The target is a mannose-6-phosphate isomerase type II C-terminal domain-containing protein from Actinomycetota.

Target sequence (possibly one domain of the protein): MQIQKPWGSVKEYALNQTATVRIVYLEPNKETSLHSHNLRDDMWIILDKDVRVQIGDEVKKTKPGDEFVIPSETLHRILSGKTPARVLEIAFGYASEEDIHRLADDYGRTD

Starting nanobody (VHH), numbered sequentially along the chain: QVQLQESGGGLVQAGGSLRLSCAASAAVSNFFITGWYRQAPGKERAAAAAAFSNGNTYAADSVKGRFTISRDNAKNTVYLQMNSLKPEDTAVYYCAATLYGRPGRKYWGQGTQVTVSS

In silico complex, binder last:
């Protein structure tokens, strides 16, 4: 919801809602695992340039300020380019490592 | 408990349109996250479209530009408008919702069959 103010507006992402809020930091030329979770829905806000995301099947280029919804049971990953990158992740529901279902992982953590 | 009931499924020719409805027992203005999931024969359930109350949306790549999620607070109903339907869209479609103040609870409808013939 976007609330109008005399000086601009407020966009709400969580109003009186329990959420897990994180900065995902990627070193250059890295990617997170391609995975899904069943017990939460996520939003991403891209903070830095040179970030690509995969949500479902499509890898997309992004720009700072872009926002994405990742519903539960949806495969996703974040890919950095030549510079370090931060992504703000807001998770609603139950955030647990045990609910991460990895399809592919550069670091040997599938299954 | 929130009850969700889908309707509007059926048989449609490729290229046609359908609008699915999801009637809710709770006010849809109180829905924080709404989604339409689908399960095709022999496949795992997957999100087709979703919306957060702040206006942010998701659409699966296979349906982007063809499916639109909306809601009508007066009718207490969430919709999925499906255009340019393809045989690959054949699935059971489920409405799902998360309400404000109830994190970690996702409510599901019973499903409605959509069959797209060539």
């Amino acid at each position: 919801m976007q609330i109008q103010k005399p000086w601009g507006s407020v966009k709400e992402y969580a109003l009186n809602q329990t959420a897990t809020v994180r900065i995902v930091y990627l070193e250059p030329n890295k990617e997170t695992s391609l995975h899904s979770h069943n017990l939460r829905d996520d939003m991403w806000i891209i903070l830095d340039k040179d970030v690509r995301v995969q949500i479902g099947d499509e890898v997309k280029k992004t720009k700072p300020g872009d926002e994405f919804v990742i519903p539960s049971e949806t495969l996703h990953r974040i890919l950095s380019g030549k510079t370090p990158a931060r992504v703000l992740e807001i998770a609603f529901g139950y955030a647990s490592e045990e609910d991460i279902h990895r399809l592919a992982d550069d670091y040997g953590r599938t299954d | 408990q929130v009850q969700l009931q889908e309707s509007g499924g059926g048989l449609v020719q490729a290229g046609g349109s359908l609008r699915l409805s999801c009637a809710a027992s709770a006010a849809v203005s109180n829905f924080f996250i709404t989604g339409w999931y689908r399960q095709a024969p022999g496949k795992e359930r997957a999100a087709a479209a979703a919306a957060f109350s702040n206006g942010n949306t998701y659409a699966a790549d296979s349906v982007k530009g063809r499916f639109t999620i909306s809601r009508d607070n007066a009718k207490n109903t969430v919709y999925l408008q499906m255009n340019s339907l393809k045989p690959e869209d054949t699935a059971v479609y489920y409405c799902a919702a998360t309400l404000y103040g109830r994190p970690g609870r996702k409510y599901w409808g019973q499903g409605t069959q959509v069959t797209v013939s060539s």

All structures and outcomes below come from computational predictions, and none has been measured in an experiment.

The first variant is N30S+Y58F, which enhances predicted binding over the starting design and becomes the reference. Binder position 30 in CDR1 has no stable target contact as either residue. In CDR2, F58 lies against the target's I55, V69, P71 and T74, just as the tyrosine does, so this mostly nonpolar patch seems to need only the ring. The contacts don't explain the gain or show which mutation supplies it.

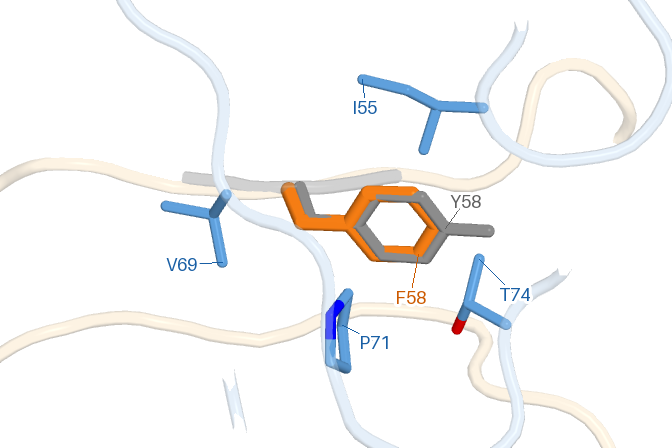
Y58F beside target I55, V69, P71 and T74, with the old side chain in gray, the new one in orange and target residues in blue. Dashes in these pictures mark polar contacts in a single prediction; the text goes by what most predictions agree on, which may be fewer bonds.

With N56T, the binder is predicted to hold the target less firmly, so N56 stays. This CDR2 asparagine hydrogen-bonds to the target's K11 and E67, a job that suits an amide able to both donate and accept. Threonine keeps the E67 bond and rests against M43 and V69, but loses K11. Its short, branched side chain may fit this partly polar spot less well.

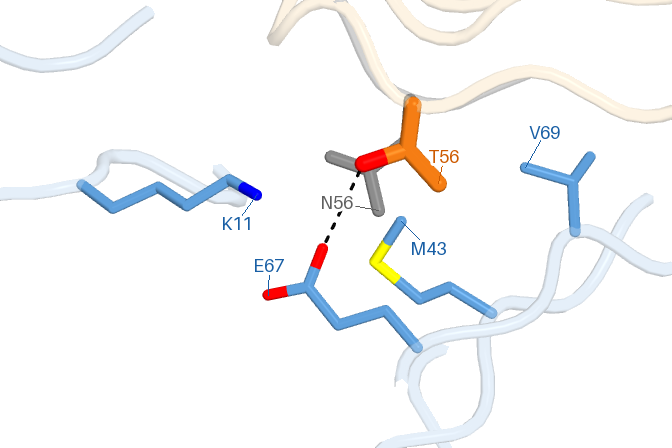
N56T with target K11, M43, E67 and V69.

Next to the reference, A50L+N54K is predicted to bind far worse, and it is dropped. In the reference's CDR2, A50 sits against target P71 and N54 hydrogen-bonds to the backbone of target E12. The variant has no reliable docked structure to inspect. Leucine could crowd P71, or lysine could be unwelcome near the target's K11, but either explanation is a guess.

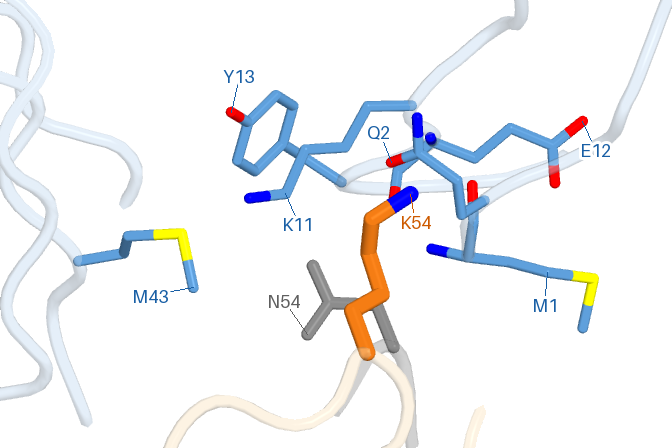
N54K with target M1, Q2, K11, E12, Y13 and M43.

Y100I+R102K, both in CDR3, diminishes predicted binding and is not kept. The binder's Y100 and R102 only graze target Q17. Isoleucine does the same, while lysine makes no lasting contact. Elsewhere, binder I33 and Y37 actually gain packing against target F92 and E73, so the contacts offer little explanation for the decline.

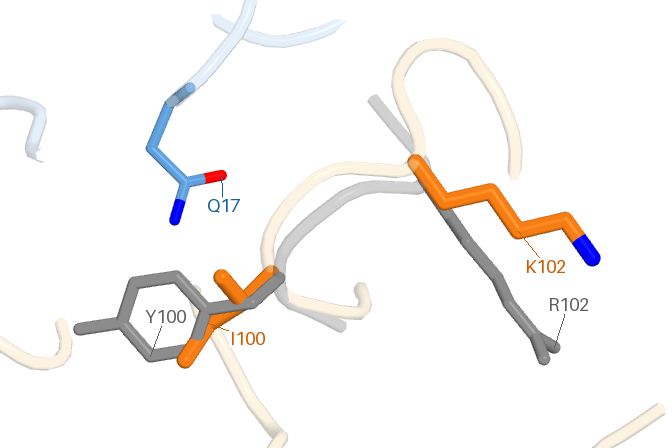
Y100I+R102K with target Q17.

With I33V in CDR1, the modelled hold on the target is weaker, and isoleucine stays. Both side chains touch target D41, but the surroundings shift. Binder Y37 trades its side-chain hydrogen bond to target S72 for simple packing, N54 loses the backbone of target E12, and F58 comes off target V69. The smaller valine may underfill the site and let the binder settle differently.

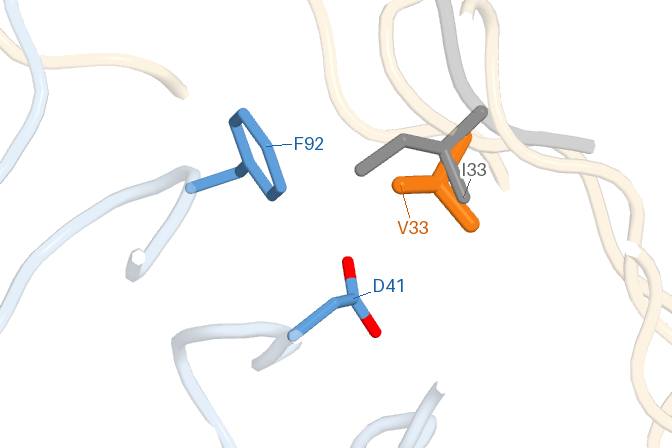
I33V with target D41 and F92.

Compared with the reference, F52M+R102N is predicted to bind better, and both mutations carry forward. In CDR2, M52 covers the same hydrophobic target residues as the phenylalanine: M43, V69 and F92. N102 gives up the arginine's marginal contact with target Q17. A flexible methionine might mould to that patch better than a rigid ring, but the gain can't be assigned to either mutation alone.

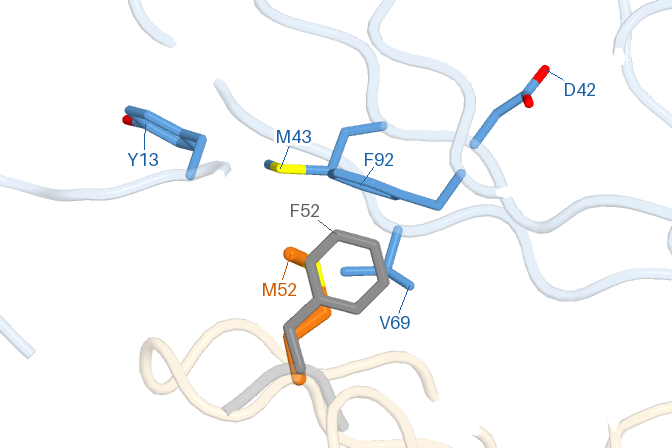
F52M with target Y13, D42, M43, V69 and F92.

Next is I33F, which enhances predicted binding and joins the reference. Phenylalanine keeps the contact with target D41 and also reaches P71. Nearby, binder M52 picks up D41, and N54 moves its hydrogen bond from the backbone of target E12 to that of Y13. Aromatic rings pack well against proline, and the larger side chain probably fills space that isoleucine and valine leave open.

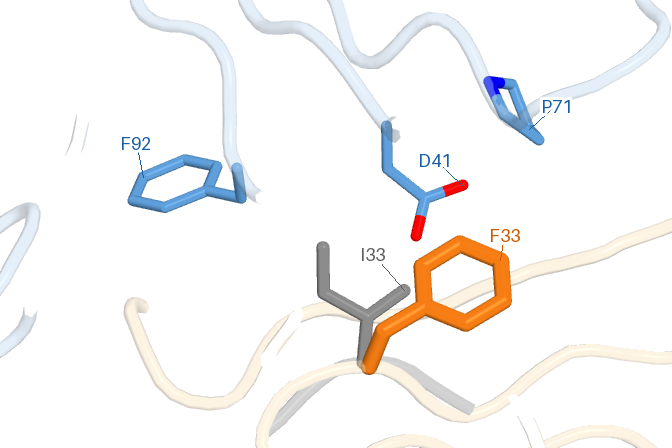
I33F with target D41, P71 and F92.

With F33L, the binder is expected to hold the target less firmly, so F33 remains. Leucine touches target D41 but no longer P71, and binder M52 loses target D41 and F92. New contacts, including a hydrogen bond from binder T98 to D41, apparently don't compensate. This supports the idea that position 33 needs the reach of a ring as well as hydrophobicity.

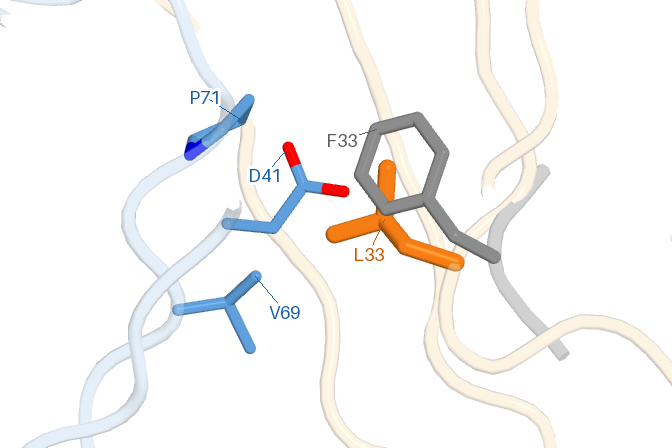
F33L with target D41, V69 and P71.

The S53T variant is predicted to bind about as well as the reference, which is left unchanged. Serine and threonine at this CDR2 position both just brush the target's M1, so the added methyl group seems to have little to gain or disturb.

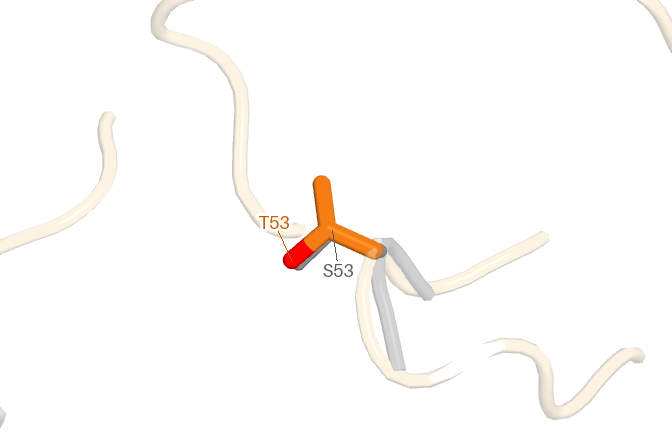
S53T, with no target residue near enough to be drawn.

N56H+G101S leaves predicted binding essentially unaffected and is not adopted. H56 keeps the hydrogen bond to target E67, loses the one to K11 and adds packing against Y13. In CDR3, S101 lacks the glycine's backbone hydrogen bond to target Q17. Neither lost bond looks indispensable. Histidine's ring may make up for K11 in a way threonine cannot, though the two mutations could also offset each other.

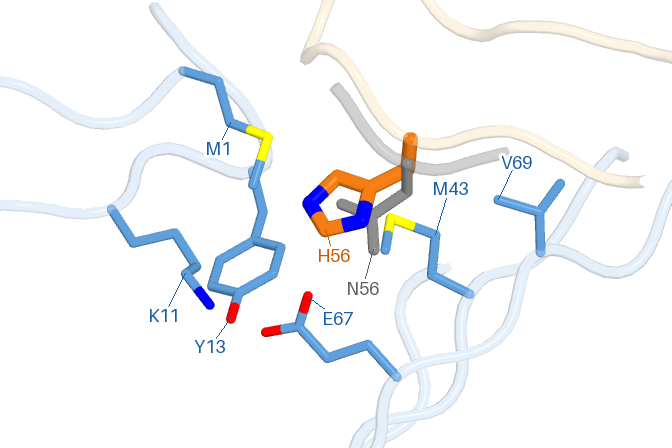
N56H with target M1, K11, Y13, M43, E67 and V69.

With Y100L+K106Q, the predicted hold is far weaker, and the variant is discarded. In the reference's CDR3, Y100 rests on target Q17, while K106 forms a salt bridge with D41 and a hydrogen bond with S72. The variant yields no trustworthy binding pose. Glutamine cannot supply the positive charge, which makes K106Q a plausible cause, but the tyrosine's ring is lost at the same time.

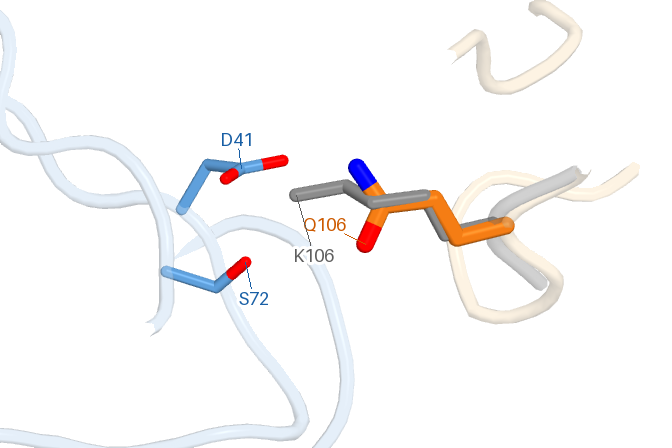
K106Q, with the variant overlaid on the earlier design's pose, beside target D41 and S72.

Next to the reference, G55D+T98K is predicted to bind much worse and is set aside. In CDR2, G55 barely reaches target M1, and aspartate makes no stable contact. In CDR3, T98 only skims target D41, whereas K98 forms a salt bridge with it and hydrogen-bonds to the backbone of F92.

Those additions look attractive, but binder N54 loses its bonds to the backbones of target M1 and Y13, and G101 loses Q17. The lysine may push the binder out of position, or replacing glycine may strain the CDR2 turn. Either way, a new salt bridge does not guarantee a better interface.

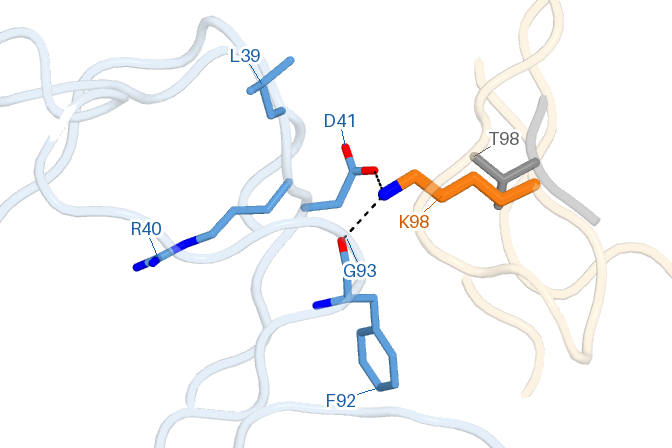
T98K with target L39, R40, D41, F92 and G93.

G101K on its own has no clear effect on predicted binding, and glycine is retained. The backbone hydrogen bond to target Q17 disappears, and the lysine finds no steady partner. Binder M52 also loses target D41 and F92, and N54 switches back from Y13 to E12. As with serine here, the Q17 bond appears expendable.

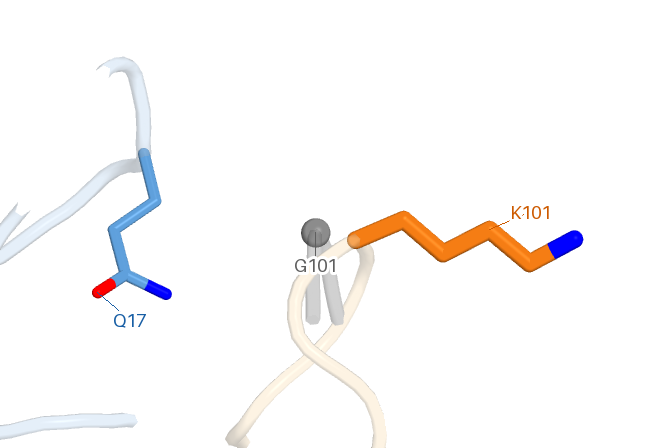
G101K with target Q17.

With K106I, the binder is predicted to hold the target far less firmly, so the lysine stays. Again no dependable pose emerges, this time from a single mutation. Isoleucine can replace neither the salt bridge to target D41 nor the hydrogen bond to S72. Together with the K106Q-containing variant, this suggests that the lysine anchors the interface.

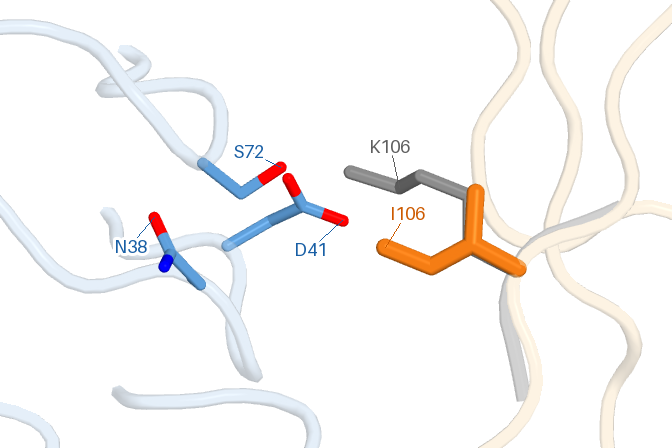
K106I, with the variant overlaid on the earlier design's pose, beside target N38, D41 and S72.

Against the reference, F33I+M52L binds far worse in the prediction and is not carried forward. I33 loses target P71, and L52 keeps V69 and F92 but lets go of D41 and M43. Binder Y37 also loses its side-chain bond to target S72 and its packing on E73, despite some new contacts elsewhere. Undoing I33F probably accounts for part of the drop. Branched leucine may also cover the patch less well than methionine, but it is not tested alone.

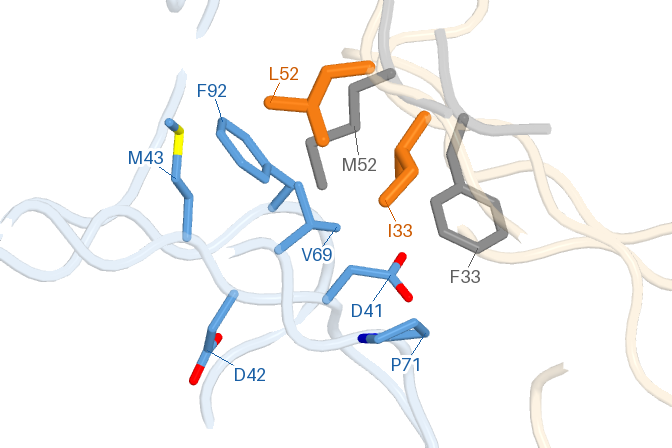
F33I+M52L with target D41, D42, M43, V69, P71 and F92.

The reversion F58Y leaves predicted binding about the same, and the reference keeps F58. Tyrosine still lies against target I55, V69 and P71, though not T74. The hydroxyl seems to matter little, which cautions against crediting Y58F alone for the first variant's gain.

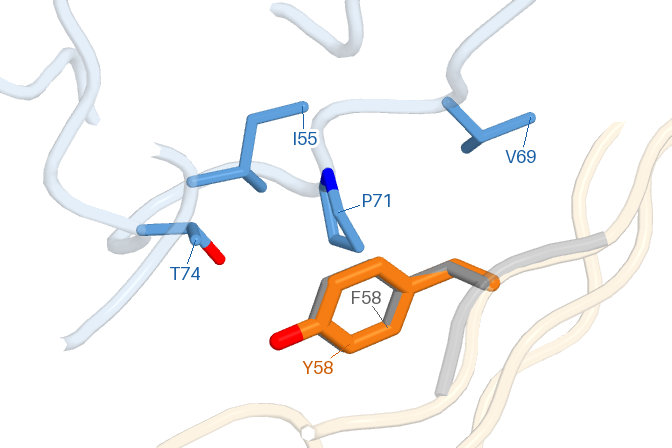
F58Y with target I55, V69, P71 and T74.

With N54T, the binder is predicted to hold the target more firmly, and this becomes the reference. Threonine keeps the backbone-to-backbone hydrogen bond with target M1 and the packing on Y13. It gives up the bond to Y13's backbone but adds packing on M43, and neighbouring binder S53 gains its own backbone bond to M1. The compact side chain, with its methyl group, may seat CDR2 better against the target's N-terminal strand.

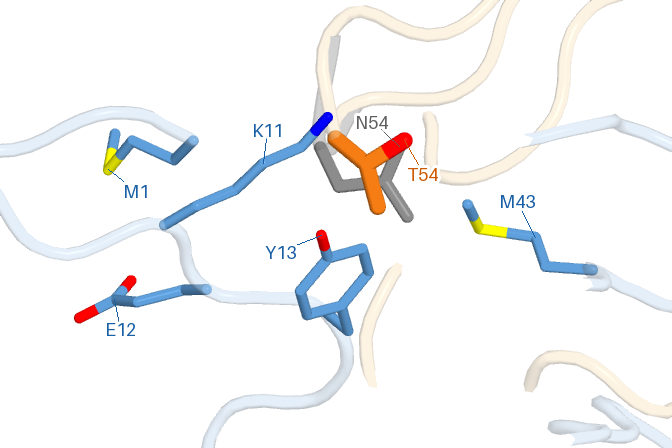
N54T with target M1, K11, E12, Y13 and M43.

The best design overall carries N30S+I33F+F52M+N54T+Y58F+R102N. It has a confidently modelled interface and is predicted to bind far better than the starting nanobody.

Final sequence: QVQLQESGGGLVQAGGSLRLSCAASAAVSSFFFTGWYRQAPGKERAAAAAAMSTGNTFAADSVKGRFTISRDNAKNTVYLQMNSLKPEDTAVYYCAATLYGNPGRKYWGQGTQVTVSS

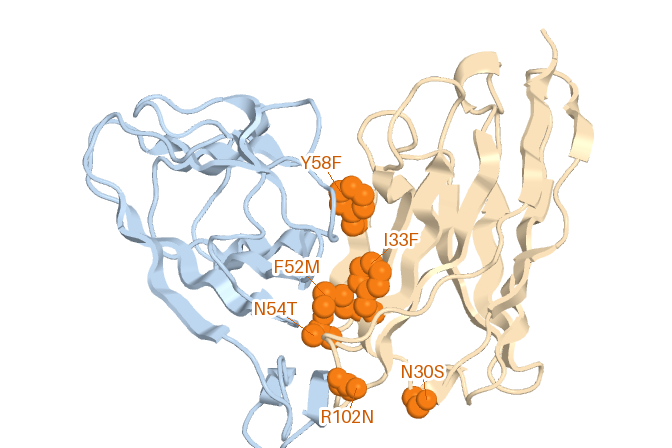
The final complex, with the target in pale blue, the binder in pale orange and the side chains that differ from the start as orange spheres.

For this target, the predictions favor broad nonpolar coverage of its M43, V69, P71 and F92, flanked by well-placed polar contacts. On the binder, that means phenylalanine at 33 to reach P71, methionine at 52 (though it is only introduced alongside R102N), and either phenylalanine or tyrosine at 58. The clearest polar requirement is lysine at 106, facing target D41 and S72. In CDR2, threonine is preferred to asparagine at 54, while at 56 asparagine, or possibly histidine, suits the area around target K11 and E67. Framework residues Y37 and R45 engage target S72 and E73, but are never mutated, so their importance is untested. Binder positions 53 and 101 tolerate the substitutions tried.

The predictions argue against smaller aliphatic residues at binder position 33, threonine at 56 and loss of the charge at 106. They also disfavor A50L+N54K, G55D+T98K, F33I+M52L and both variants that replace Y100 with an aliphatic residue, although the individual mutations in those pairs can't be fully separated.